Single swaps in a minibinder against a Clavibacter michiganensis protein

The target is a septum formation-related domain-containing protein from Clavibacter michiganensis, possibly just one domain of it.

Target sequence: MQGPAAAGVQAWDALLGGECIEPYATPWEEEFTVVDCGSEHHAQMVARVALPQTGDEFPGEDAVRDSADELCIADTVIDYAAARAYDDVQYQAAYPISQDEWMAGDRDVYCFVSRAGGGTFTGTIGVPQPPVVP

Starting binder, 78 residues: QERERRRREEEERRPRELKLIGPDGKLYVFDADGNFYEIDRKLRRYPVSEEEAEKLRRAYSRAIEELREFLRRRERER

The site includes an acidic helical stretch (Asp66, Asp69, Glu70), nonpolar and aromatic side chains (Ile73, Ile78, Tyr80), a strand from Val89 to Tyr91, and loops carrying Trp28, Asp87 and Ala116. All structures and binding effects here are model predictions, and experiments might show otherwise. Each trial is compared with the parent, the best design so far, and only a predicted improvement is carried forward.

1. Y60P comes out behind the parent in predicted affinity. Tyr60, in a binder loop, rests against target Asp88, whereas proline only grazes Asp87. The lost aromatic surface may account for the drop, as may proline's restriction of the backbone. Binder Arg3 also gives up hydrogen bonds to the target.

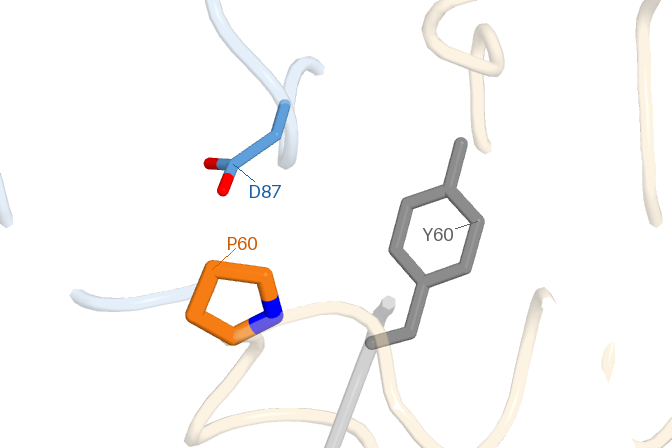
Y60P near target Asp87, with the old binder overlaid on the new pose, the old side chain gray, the new one orange and target residues blue. These views use one predicted model apiece and draw its polar contacts as dashes; the text goes by what most predictions agree on, which may be fewer bonds.

2. Should Q1H be adopted, the target is expected to be held about equally tightly. The backbone of the binder's terminal Gln1 hydrogen-bonds to target Glu30, while histidine finds no lasting partner. That bond seems to contribute little.

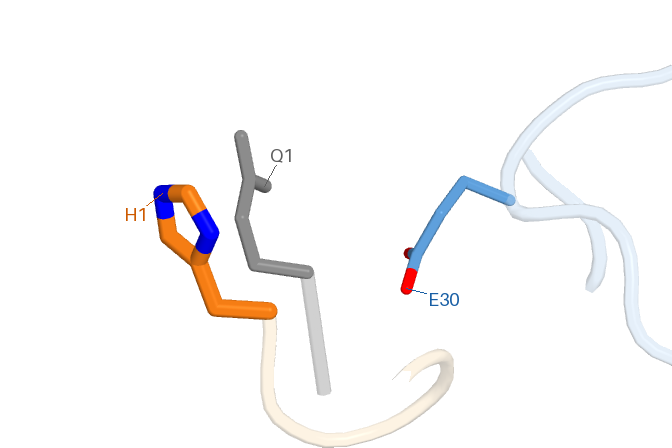
Q1H with target Glu30.

3. In this model, L20Y appears to leave the binder worse at binding. Leu20, on the binder's first strand, lightly brushes target Val89, Gln90, Tyr91 and Ala116. Tyrosine settles against Gln90, but binder Arg6 and Arg7 lose packing elsewhere. The ring may be too bulky between binder Lys19 and Ile21, whose backbones pair with the target strand.

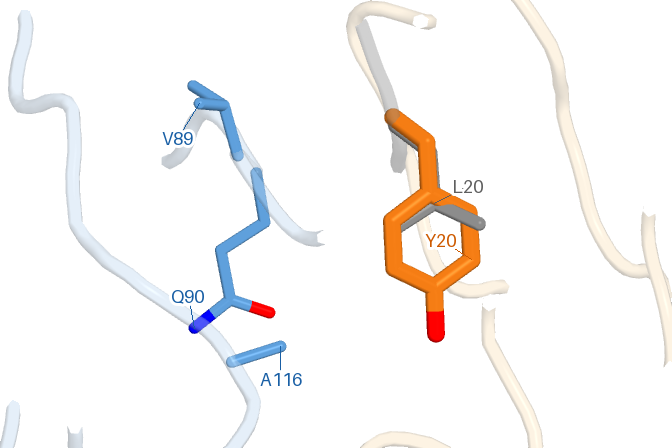
L20Y with target Val89, Gln90 and Ala116.

4. E4D is logged as likely on par with the parent in predicted binding. Glu4, in the binder's first helix, lies near the like charge of target Glu29. The shorter aspartate leaves that neighbor and just reaches Glu30, so it may simply trade one acidic setting for another.

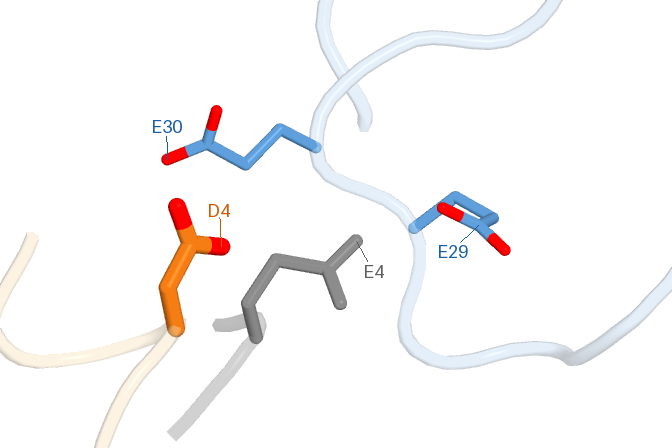
E4D with target Glu29 and Glu30.

5. With A63Y, the binder is predicted to bind less readily. Ala63, in its third helix, sits against target Ala116, and tyrosine does the same without adding a partner. Binder Glu10 meanwhile loses its hydrogen bond to target Tyr95. A methyl group may be all that fits comfortably here.

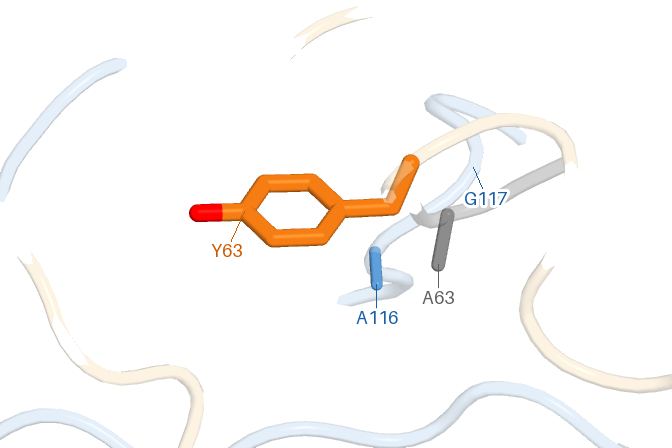
A63Y with target Ala116 and Gly117.

6. The modelled interaction of the R14W variant keeps roughly the parent's strength. Arg14, in the loop after the binder's first helix, lies against target Arg65, pairing two positive charges. Tryptophan makes no stable contact, so relief from repulsion may be offset by lost packing.

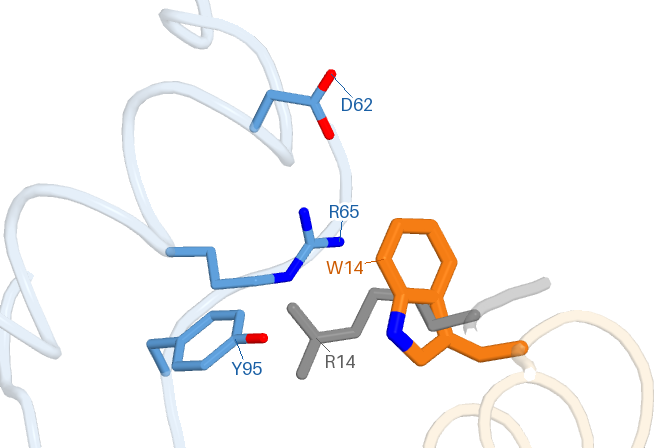
R14W with target Asp62, Arg65 and Tyr95.

7. R13F comes out about even with the parent in computed affinity. Arg13, in the binder's first helix, forms a salt bridge with target Glu61 that phenylalanine cannot make, and the ring finds nothing to replace it. The bridge appears dispensable, as exposed ion pairs often are.

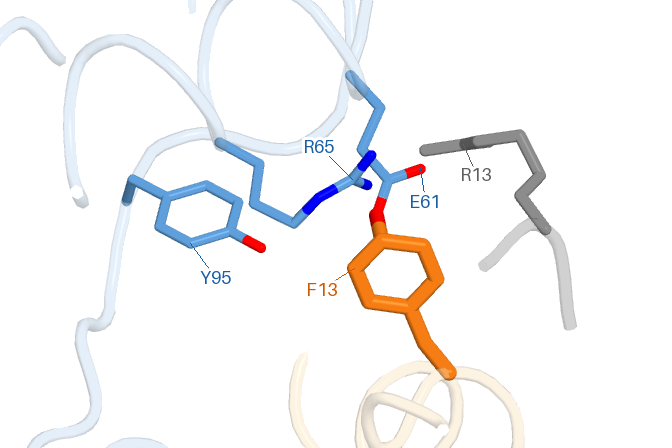
R13F with target Glu61, Arg65 and Tyr95, the old binder overlaid on the new pose.

8. Adopting Q1Y would leave the predicted grip on the target about the same. Like histidine, tyrosine at the binder's tip loses the backbone hydrogen bond to target Glu30 and stays unengaged. Binder Arg3 also lets go of target Trp28, with no evident cost.

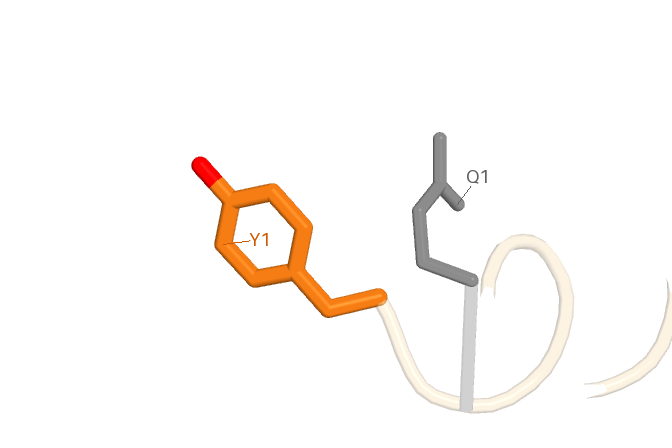
Q1Y, with the old binder overlaid on the new pose and no target residue near enough to draw.

9. L43Y appears, in the model, to make the binder far worse at binding. Leu43, on the binder's fourth strand, fits against target Asp66, Asp69 and Glu70, whose side chains offer carbon surface as well as charge. Tyrosine keeps Asp69, reaches target Ile73 and hydrogen-bonds to Tyr91, but abandons Asp66 and Glu70. Binder Arg41 also loses its hydrogen bond to the Ile73 backbone. The new polar contact apparently cannot make up for a poorer fit along the helix.

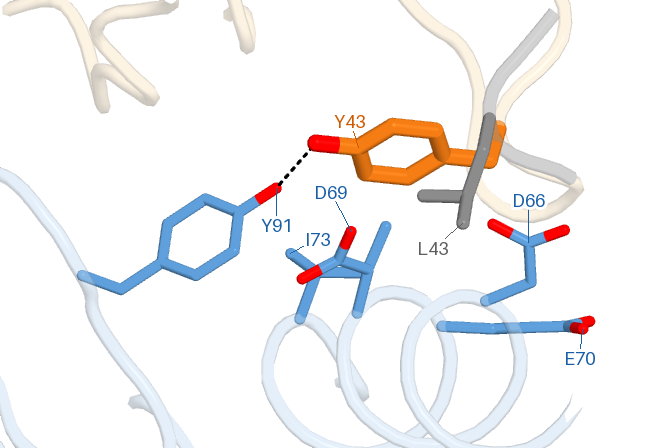
L43Y with target Asp66, Asp69, Glu70, Ile73 and Tyr91.

10. For L27A, the computed verdict is binding on par with the parent. Leu27, on the binder's second strand, covers target Ile73 and Tyr80, while alanine reaches only Ile73. Other contacts may compensate: binder Ile39 now meets Ile73, and binder Tyr60 meets target Val89.

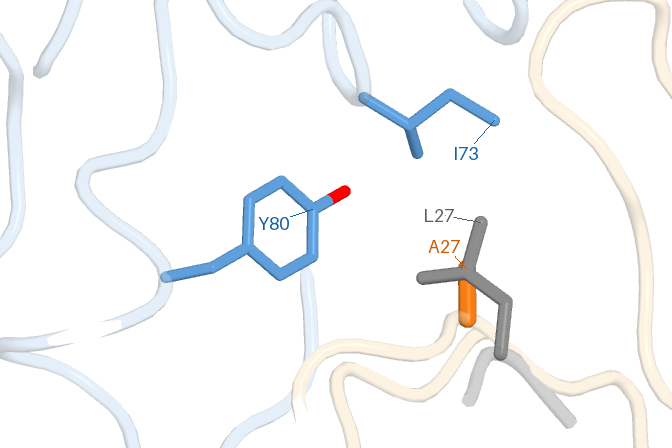
L27A with target Ile73 and Tyr80.

11. Carrying R6Q, the binder is predicted to bind much as before. Arg6, in its first helix, lies on target Ile97 and forms a salt bridge with Glu101; neutral glutamine only skims Glu30. The pose shifts, and binder Arg5 takes over from Arg3 at target Trp12 and Pro27, suggesting that this helix has more than one workable placement.

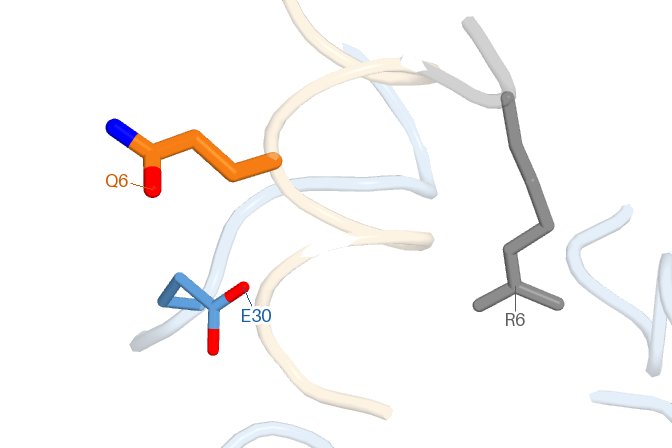
R6Q with target Glu30, the old binder overlaid on the new pose.

12. The R62G variant keeps about the parent's strength of interaction in the prediction. Arg62, in the binder's third helix, has only a glancing contact with target Gly117, and glycine has an equally faint one with Ala116. There seems to be little here to lose.

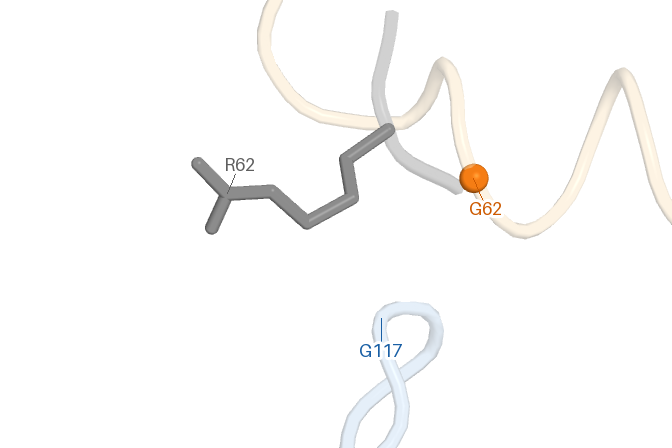
R62G with target Gly117.

13. The predicted affinity of L43F falls behind the parent's. Phenylalanine on this binder strand retains target Asp69 and Glu70 but, like tyrosine, exchanges Asp66 for Ile73. Binder Arg41 loses its packing and hydrogen bond at Ile73, and binder Leu27 comes off target Tyr80. Both rings seem to crowd a spot that suits branched leucine, and tyrosine's extra hydroxyl may explain its larger penalty.

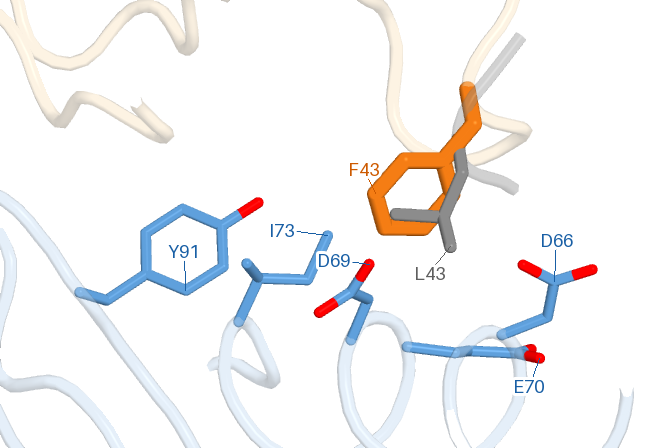
L43F with target Asp66, Asp69, Glu70, Ile73 and Tyr91.

14. If R62K is adopted, the target is expected to be held about as tightly as before. Where binder Arg62 hardly reaches target Gly117, lysine lies against it and hydrogen-bonds to its backbone. With glycine and lysine both neutral in effect, this position looks tolerant.

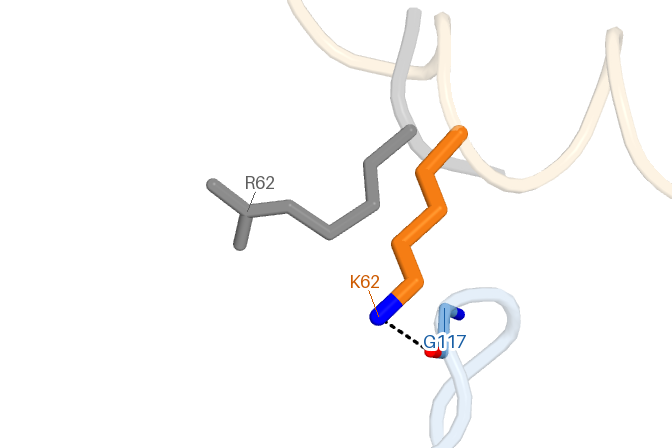
R62K with target Gly117.

15. In the model, P23Y leaves the binder poorer at binding. Pro23, in the loop after the binder's first strand, touches target Asp87 and hydrogen-bonds through its backbone to Arg84. Tyrosine keeps the bond but loses the Asp87 contact, and its large ring gains nothing. It may be too big for this loop.

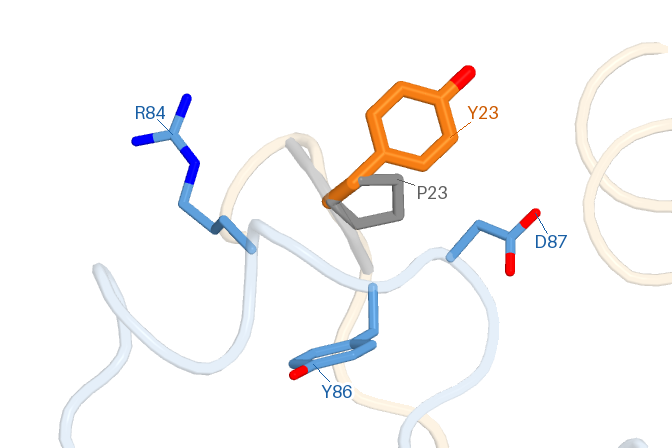
P23Y with target Arg84, Tyr86 and Asp87.

16. R6K goes down as likely level with the parent in predicted binding. Lysine preserves the charge of binder Arg6, yet loses target Ile97 and the Glu101 salt bridge and only brushes Trp28. As with glutamine, those contacts appear expendable.

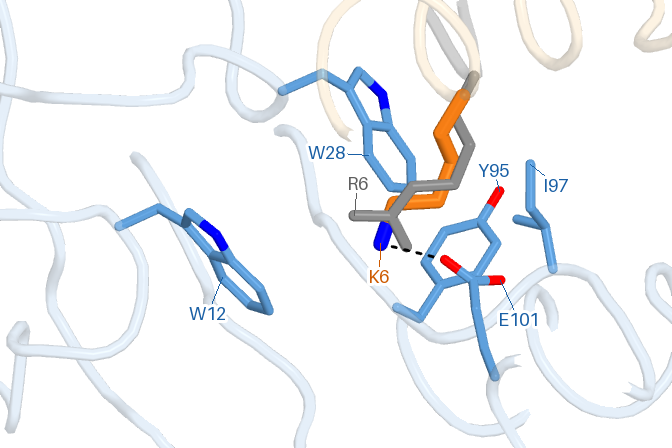
R6K with target Trp12, Trp28, Tyr95, Ile97 and Glu101.

17. With A63F in place, the binder is predicted to engage the target less readily. Phenylalanine makes less contact with target Ala116 than binder Ala63 does, and the binder's first helix rearranges its contacts. Since tyrosine also does worse here, ring bulk is a likelier cause than the hydroxyl.

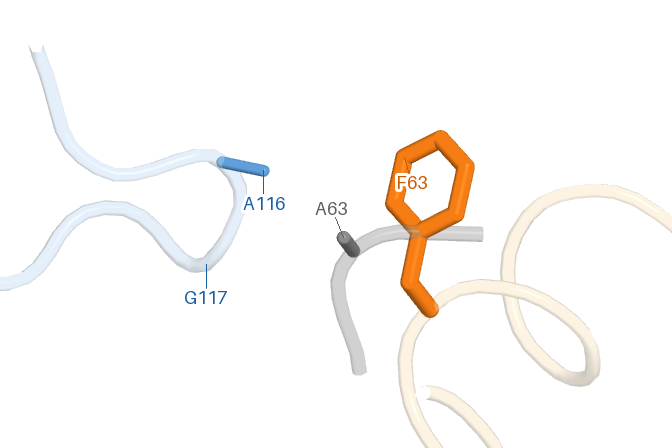
A63F with target Ala116 and Gly117.

18. The modelled interaction of the P23S variant gains strength over the parent. Serine in this binder loop keeps the backbone hydrogen bond to target Arg84 and drops proline's contact with Asp87. Tyrosine does the same with the opposite outcome, so those contacts do not explain the gain; a small, polar, more flexible residue may simply sit more easily. Elsewhere, binder Glu10 and Arg14 gain packing on target Ile97 and Glu61, while binder Arg41 loses its hydrogen bond to target Ile73. P23S is carried forward.

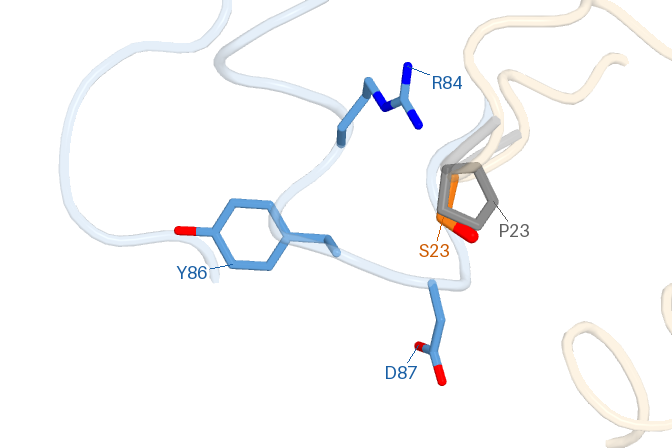
P23S with target Arg84, Tyr86 and Asp87.

19. A59P, made on the P23S parent, comes out ahead in predicted affinity. Ala59, in a binder loop, only skirts target Asp87 and Asp88, whereas the proline ring rests on Asp87. Proline may also stiffen the loop and steady the neighboring Tyr60. Binder Arg6 gains target Trp12, and the new Glu10 and Arg14 contacts of the previous trial disappear. A59P is kept.

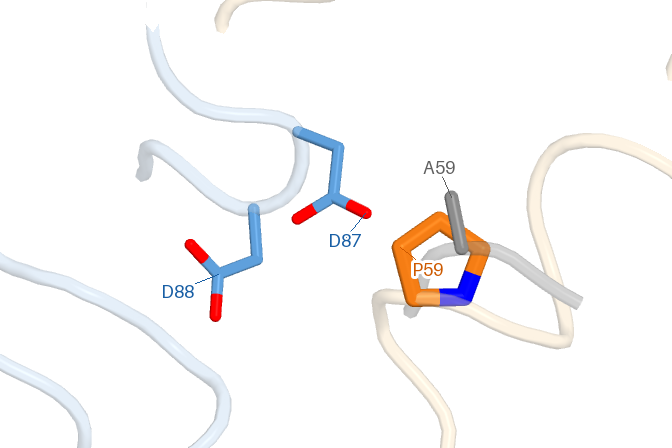
A59P with target Asp87 and Asp88.

The best design overall is P23S/A59P, predicted to bind better than the start, with a confidently modelled interface.

Final sequence: QERERRRREEEERRPRELKLIGSDGKLYVFDADGNFYEIDRKLRRYPVSEEEAEKLRRPYSRAIEELREFLRRRERER

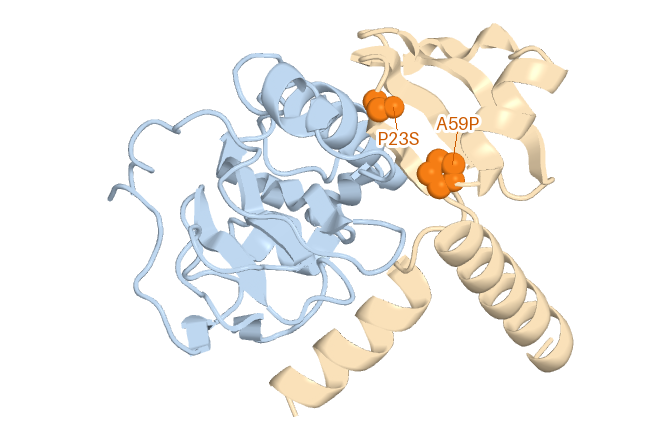
The final complex, with the target pale blue, the binder pale orange and the side chains changed by P23S/A59P as orange spheres.

The predictions favor a binder that pairs a strand with the target's, Lys19 to target Tyr91 and Ile21 to target Val89. Lys19 also supplies a positive charge for target Asp69, and Ile21 a nonpolar surface for target Ile78 and Tyr80. Binder Arg41 lies on target Ile73 and Tyr80 and forms a salt bridge with Asp75. These three binder positions are never swapped, so their importance is inferred from the structures.

Around that core, the predictions favor leucine at binder position 43 against the acidic helix, serine at 23 near target Arg84, and proline at 59 on target Asp87. They prefer tyrosine to proline at 60, which in the final complex contacts target Asp88, Val89 and Ala116. Leucine is preferred at 20 and alanine at 63. The binder's first helix changes partners readily, and the swaps tried in and beside it, like those at 27 and 62, make little predicted difference. The main thing to avoid is new aromatic bulk at binder positions 20, 23, 63 and especially 43, even when the ring brings a new contact.